Reshaping a minibinder against cytidylate kinase

A methionine, with its long, flexible, sulfur-bearing side chain, sat at the heart of this binding site on cytidylate kinase from Erysipelotrichaceae. Around it lay a mix of oily and polar residues, and facing it was a helical minibinder of 82 residues. Every structure and binding outcome described here was predicted by computer, and none was measured at the bench.

Target sequence: MEKDDQQLIITISREFGSGGKEIAQILGEKYGIPVYEKNILSQLGIRTQEDMDEFRVLDETPRWLIASRTVRGLTNSNEEMLAAMQFQFLKDEANAGHSFIVLGHCAEEILKDHEALITIFVSADKEFKIPRIMKEHHLNEKEATKMMKRHNKNRKQYHNYYCKNAWGDSRYYDMCLKSSALGTQKTAALIDDFVRMRTEEKA

Starting binder sequence: GKVLKLIKAIIEIGAKIFEKNGKESLPELAEIFVGLIKALPKSLDSAIKYLEEKLKKTDDEQQKEFISLVIEKLKQAKDDEQ

Here is the predicted structure of the unmutated complex.
Amino acid sequence: MEKDDQQLIITISREFGSGGKEIAQILGEKYGIPVYEKNILSQLGIRTQEDMDEFRVLDETPRWLIASRTVRGLTNSNEEMLAAMQFQFLKDEANAGHSFIVLGHCAEEILKDHEALITIFVSADKEFKIPRIMKEHHLNEKEATKMMKRHNKNRKQYHNYYCKNAWGDSRYYDMCLKSSALGTQKTAALIDDFVRMRTEEKA
Amino acid sequence: GKVLKLIKAIIEIGAKIFEKNGKESLPELAEIFVGLIKALPKSLDSAIKYLEEKLKKTDDEQQKEFISLVIEKLKQAKDDEQ
Repeated sequence: MEKDDQQLIITISREFGSGGKEIAQILGEKYGIPVYEKNILSQLGIRTQEDMDEFRVLDETPRWLIASRTVRGLTNSNEEMLAAMQFQFLKDEANAGHSFIVLGHCAEEILKDHEALITIFVSADKEFKIPRIMKEHHLNEKEATKMMKRHNKNRKQYHNYYCKNAWGDSRYYDMCLKSSALGTQKTAALIDDFVRMRTEEKA
Repeated sequence: GKVLKLIKAIIEIGAKIFEKNGKESLPELAEIFVGLIKALPKSLDSAIKYLEEKLKKTDDEQQKEFISLVIEKLKQAKDDEQ
């Protein structure tokens, strides 16, 4: 029973525009495990057939929780409540022995005591990230640069608020990779090699 | 949709209790909420039943307040369906 006794948990933190989501999807498809992305509430709701389209809308608008028009602190409180729910969901999945890939959400800190954990950080050169952002979000170069800087600042602030270890600091990840060096496909292949070496059974 | 509006309202209830009582209540409220979200897609009755069982088991006043407010919201939503 060599395949059913090894839990795999991969955390992928990444710079905006680096292709970290594409890498996570490649690995998730290869391993046959879910990829938890932006709004973990939609993953909880996927278990119901009747509300599938409504949870897809919730997943597509994680900003309703972050960009709430509620003035005077309710927005920040909604974000912290959402974060606590997401952390609890991740802990529950890990403790249940489930395998998954998670994008961001400070998961490497939240799950740090789990034996199955592999932690990845994906960066890329600006010249790789800007064109990808321009294409994906239909922005000009100036707008894409502003969006990239804002999103990376927000990810760093989110991570550093909930975690002791600095976002993107190589000392706190099993692998740090620059996806611009080889492209997203080959970067995923390198991560896969690490995963296989790390998880190989020894008789 | 109706489930989305309920989820938003429940998050807001939790956020208000967290603001009133501080960050130490977040893990316990988050645990209750995750259980609730698993029950909500099945039915409003399943969600209410889950919360009523949690209410019986908790002595924490912040959890009691959260659970009571959410039960009231869910019962109101159930009545509005009929």

That methionine was the target's Met81, contacted by Leu26, Leu29 and Phe33 from the binder's second helix, while the first helix covered target Ser77 and Asn78. Each variant carried a few swaps in the binder and was compared with the parent, the best design up to that point.

The variant p.Lys8Ala + p.Ala15Gly + p.Glu19Asp underperformed in silico. In the parent, Lys8 had no steady partner, Ala15 rested against target Ser77 and Asn78, and Glu19 hydrogen-bonded to that serine. The variant could not be placed reliably, but glycine and aspartate both shortened side chains facing this polar patch, which may have loosened the fit.

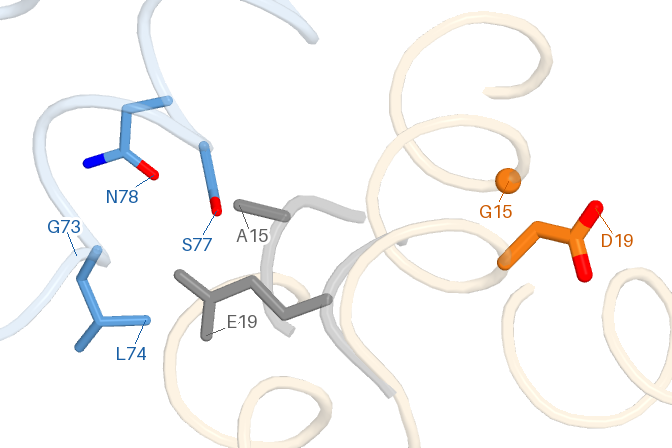
The swaps p.Ala15Gly + p.Glu19Asp laid onto the parent's pose, with old side chains gray, new ones orange, and target residues including Ser77 and Asn78 blue. Each close-up shows one of several predicted models, with close polar atoms joined by dashes; the text counts only contacts that most of the models share.

With p.Lys8Ala + p.Phe18Met + p.Glu19Asp, computed binding stayed about level, and the parent was kept. Binder Met18 touched target Ser77 and Met81, where the phenylalanine had touched Ser77 and Glu80, and Asp19 preserved the hydrogen bond to the serine. Binder Ala8 also reached target Trp64, but the new contacts brought no net advantage.

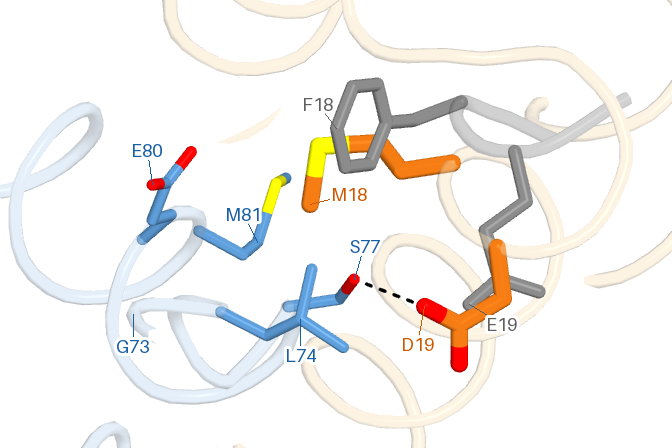
The swaps p.Phe18Met + p.Glu19Asp beside target Ser77, Glu80 and Met81.

The pair p.Lys8Ala + p.Glu19Asp was predicted to bind worse, and it yielded no trustworthy complex. The earlier glycine at binder position 15 was therefore not needed for a loss. Met18 appeared to have offset the cost of this pair, perhaps through its contact with target Met81.

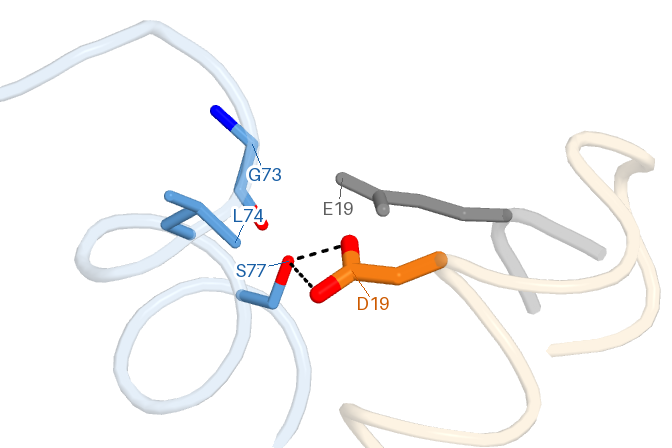
The swap p.Glu19Asp near target Gly73, Leu74 and Ser77.

Computed binding went down with p.Val3Ile + p.Lys23Phe. Binder Val3 had made no lasting contact, but Lys23, in a loop, had formed a salt bridge with target Glu80 and a hydrogen bond with target Tyr161. Phenylalanine could supply neither, a plausible cause, although the variant's placement was uncertain.

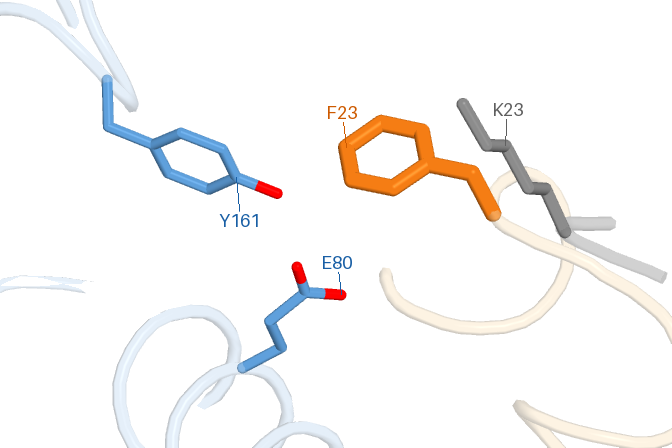
The swap p.Lys23Phe with target Glu80 and Tyr161.

The combination p.Ala30Leu + p.Phe33Leu + p.Pro41Thr was inferior by the score. On the parent's second helix, Ala30 had nestled against target Ala84 and Met85, Phe33 had met target Met81 and Met85, and Pro41 had lacked a steady partner. Leucine may have been too bulky for the alanine's spot, but there was no dependable model to check.

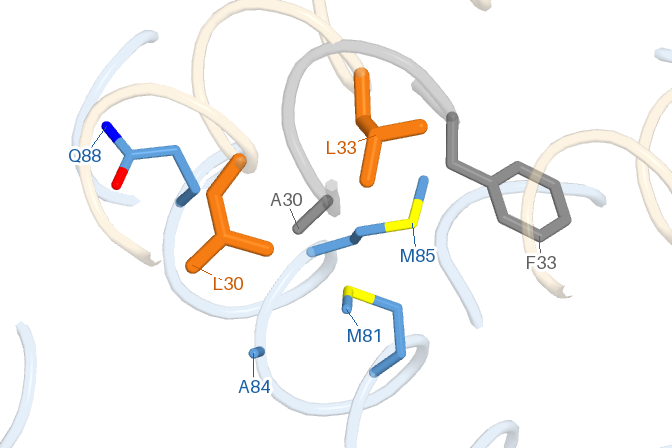
The swaps p.Ala30Leu + p.Phe33Leu facing target Met81, Ala84, Met85 and Gln88.

A design carrying p.Leu4Tyr + p.Lys23Trp + p.Phe33Trp was expected to be a far weaker binder. Its position on the target was unresolved. Binder Leu4 had only grazed target Glu54, while the tryptophans removed the charge paired with target Glu80 and added bulk opposite the methionines. Any of the three large rings could have contributed.

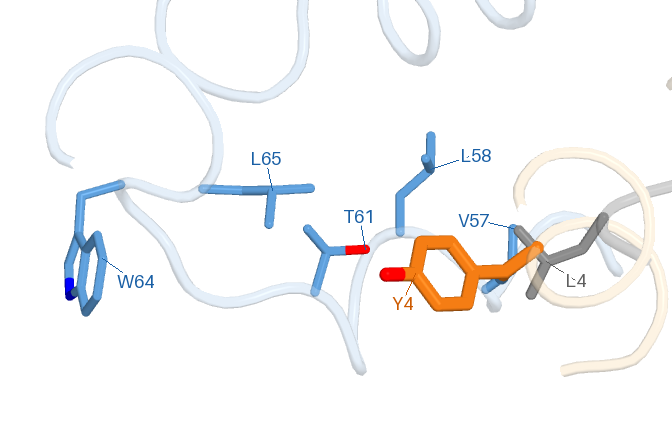
The swap p.Leu4Tyr among target Val57, Leu58, Thr61, Trp64 and Leu65.

For p.Glu19Ile + p.Leu26Phe, computed binding fell sharply, and no clear docking emerged. Isoleucine could not reproduce the glutamate's hydrogen bond to target Ser77. Binder Leu26 had fitted against target Glu80, Met81 and Ala84, where a rigid ring may have been hard to accommodate.

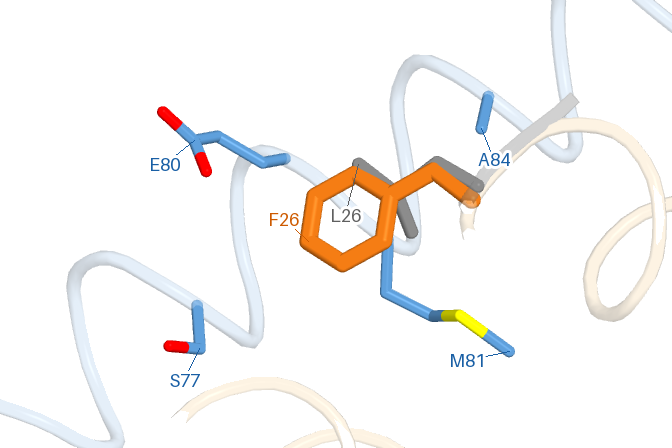
The swap p.Leu26Phe opposite target Ser77, Glu80, Met81 and Ala84.

The variant p.Phe18Trp + p.Phe33His was predicted to bind worse. It enlarged the ring that had lain on target Ser77 and Glu80, and put a more polar ring where Phe33 had met the target's methionines. Crowding and mismatched polarity were both possible, since the new contacts could not be established.

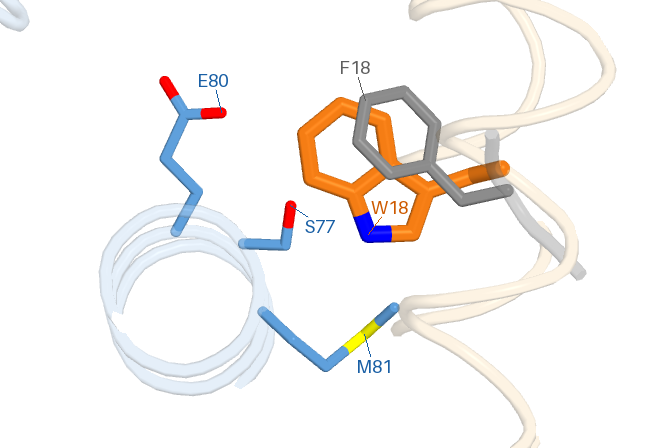
The swap p.Phe18Trp next to target Ser77, Glu80 and Met81.

Together, p.Lys23Ala + p.Val34Phe underperformed badly in silico and left the binding geometry in doubt. The salt bridge to target Glu80 was again impossible. Binder Val34 had also sat against target Met85 and Gln88, and phenylalanine may have overfilled that space.

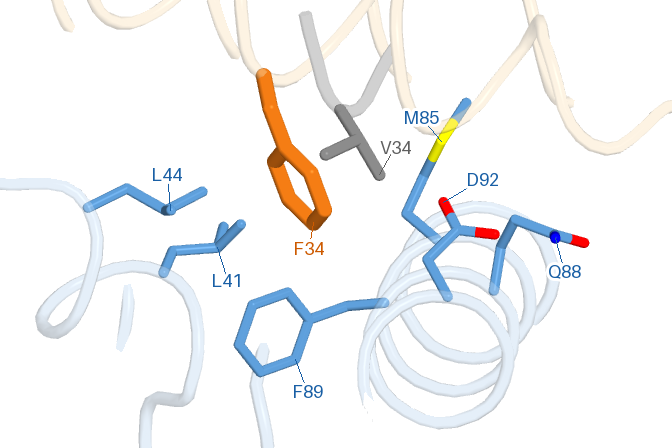
The swap p.Val34Phe with target residues including Leu44, Met85, Gln88 and Phe89.

By the score, p.Lys2Ser + p.Lys8Phe + p.Ala30Pro was far inferior. Neither binder lysine had held a steady contact, so suspicion fell on the proline, although no reliable structure confirmed it. Lacking a backbone amide hydrogen, it could have distorted the second helix just where that met target Ala84 and Met85.

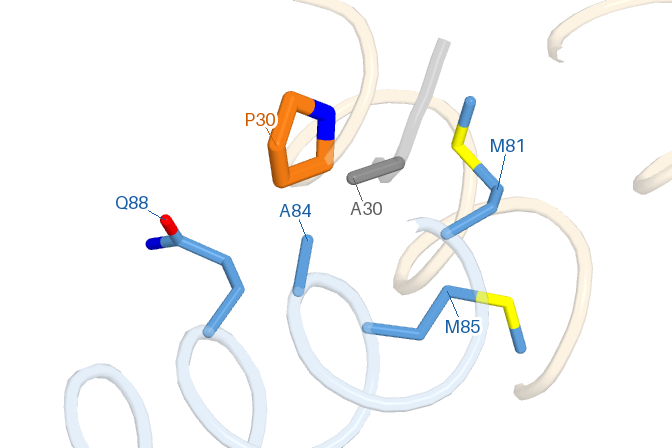
The swap p.Ala30Pro across from target Met81, Ala84, Met85 and Gln88.

The pair p.Gly1Ser + p.Phe33Gly was predicted to bind far better and became the parent. At the binder's tip, Ser1 hydrogen-bonded to target Asp51, where glycine had only brushed target Glu54. Gly33 gave up the ring's packing and scarcely reached target Met85. However, binder Ile37 now met that methionine, Phe66 from the fourth helix met target Met81, and Lys23 added packing against target Glu80. Removing the ring may have let the surrounding surface settle closer, though neither swap was tested alone.

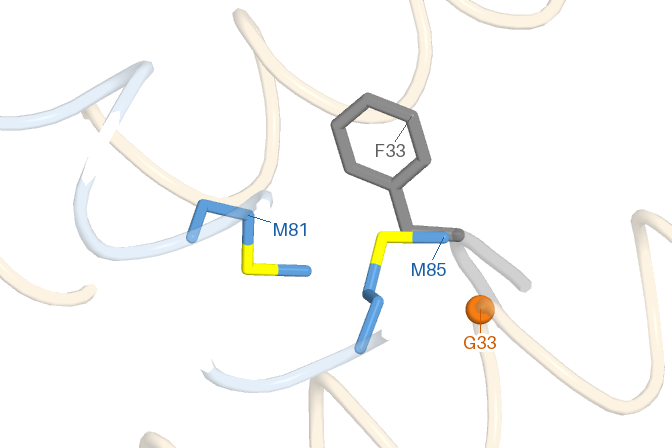
The swap p.Phe33Gly beside target Met81 and Met85.

Against this new parent, p.Phe18Ile + p.Glu19Asp + p.Leu26Ile left computed binding about the same and was not kept. Binder Ile18 retained target Ser77 and Met81 but lost Glu80, and Asp19 still hydrogen-bonded to the serine. Ile26 only skimmed target Glu80 and Ala84, giving up the leucine's contact with Met81. New packing of binder Ile10 on target Met85, and of binder Ile37 on target Leu41, may have compensated.

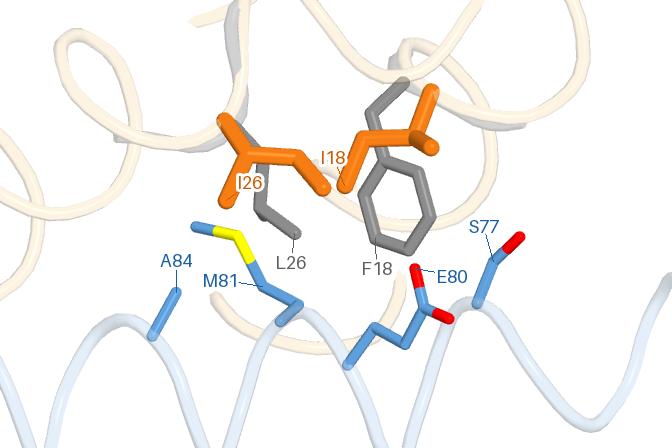
The swaps p.Phe18Ile + p.Leu26Ile with target Ser77, Glu80, Met81 and Ala84.

Computed binding dropped steeply with p.Leu4Arg + p.Ala15Leu, and the variant found no convincing position. In the parent, Leu4 lay against target Asp51, Glu54 and Phe55. Arginine might have suited those acids, but it sacrificed a hydrophobic partner for the ring. Meanwhile, leucine at binder position 15 may have crowded target Ser77 and Asn78.

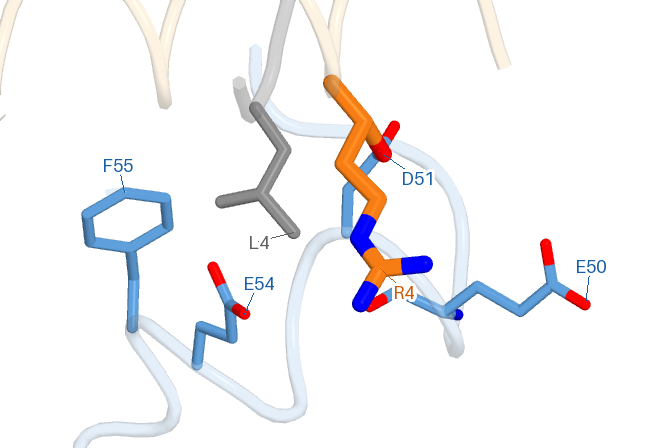
The swap p.Leu4Arg near target Glu50, Asp51, Glu54 and Phe55.

The variant p.Glu12Thr + p.Gly33Tyr + p.Pro41Leu was expected to be a much weaker binder. Thr12, like the glutamate, hardly reached target Asn78. Tyr33 restored contact with target Met81 and Met85, and binder Leu41 leaned on target Leu44 and Ile46, a region the proline had only grazed. Yet binder Ala30 and Ile37 both lost target Met85, and Lys23 lost its packing on target Glu80. This partial reversal of the earlier gains suggested that a ring at position 33 propped the surfaces apart.

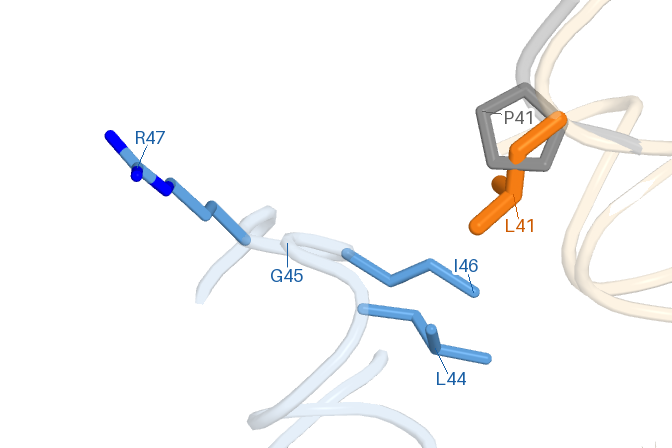
The swap p.Pro41Leu alongside target Leu44, Gly45, Ile46 and Arg47.

With p.Glu12Asn + p.Leu26Pro + p.Gly33Tyr, the design underperformed heavily in silico and gave no credible complex. Binder Glu12 had been peripheral, but proline removed the leucine covering target Glu80, Met81 and Ala84 and may have disturbed the second helix. The ring at binder position 33 was another suspect.

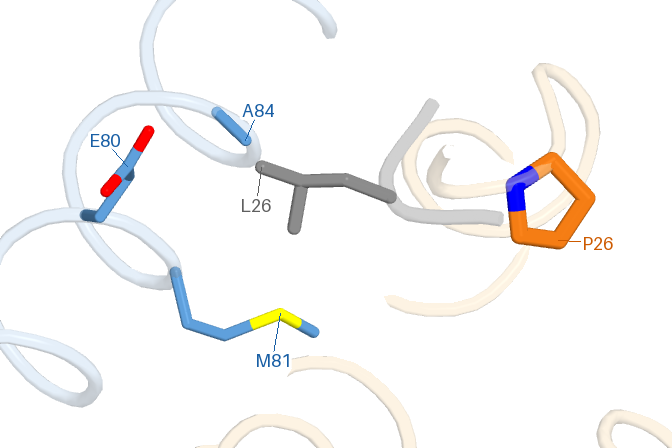
The swap p.Leu26Pro laid onto the parent's pose, by target Glu80, Met81 and Ala84.

The set p.Ile11Val + p.Ala15Leu + p.Lys23Leu was predicted to bind far worse. Its arrangement was uncertain, and each swap had a possible cost. Valine trimmed a side chain that had touched target Phe55, Asn78, Met81 and Leu82. Binder Leu15 again added bulk by target Ser77, and Leu23 could not form the salt bridge to target Glu80.

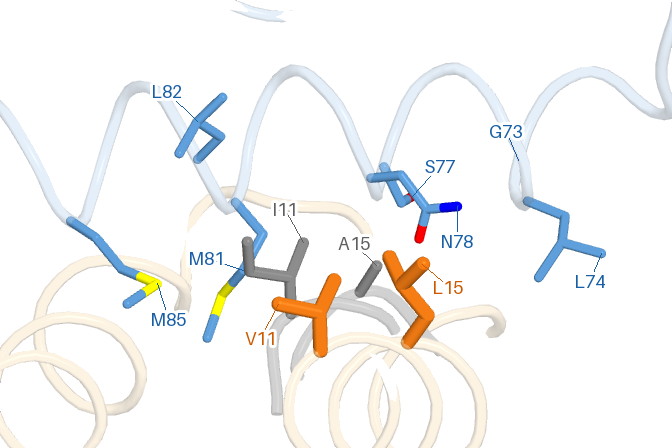
The swaps p.Ile11Val + p.Ala15Leu with target residues including Ser77, Asn78, Met81 and Leu82.

The variant p.Val3Leu + p.Phe18Ile + p.Pro41Arg outperformed the parent in silico and replaced it. Binder Leu3 reached target Leu58, whereas the shorter valine had no steady contact. Arg41 hydrogen-bonded to the backbone of target Ser42 and Leu44, using a reach and donor groups that proline lacked. Ile18 kept only target Ser77, and the contacts of binder Leu4 with target Glu54 and binder Lys23 with target Tyr161 disappeared. The additions plausibly outweighed these losses, but no single swap could take the credit.

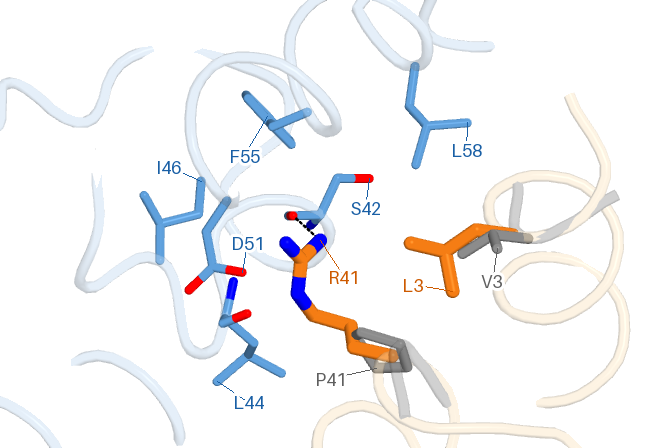
The swaps p.Pro41Arg + p.Val3Leu, with the old binder laid onto the new pose, near target residues including Ser42, Leu44 and Leu58.

That variant was the best overall. It carried p.Gly1Ser + p.Val3Leu + p.Phe18Ile + p.Phe33Gly + p.Pro41Arg, had a confidently modelled interface, and was expected to be a far stronger binder than the starting design.

Final binder sequence: SKLLKLIKAIIEIGAKIIEKNGKESLPELAEIGVGLIKALRKSLDSAIKYLEEKLKKTDDEQQKEFISLVIEKLKQAKDDEQ

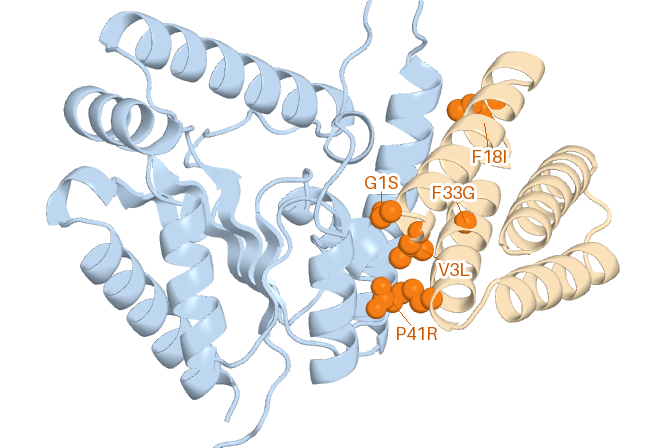
The whole final complex, with the target pale blue, the binder pale orange, and side chains that differ from the start as orange spheres.

The predictions favored a close hydrophobic fit over target Met81 and Met85, supplied by binder Ile10, Ile11, Leu26, Leu29, Ala30, Val34, Ile37 and Phe66. Small residues seemed to matter too: the best design had alanine at binder positions 15 and 30 and glycine at 33, while position 18 accepted phenylalanine, methionine or isoleucine. Around that core, they favored binder Leu3 and Leu4 against target Leu58, a positive charge at 23 for target Glu80, and a long hydrogen-bond donor at 41 for the target's backbone. With the caution that swaps always came in groups, they argued against proline at binder positions 26 and 30, extra bulk at 15, 26, 30 and 34, a ring at 33, and giving up the lysine at 23.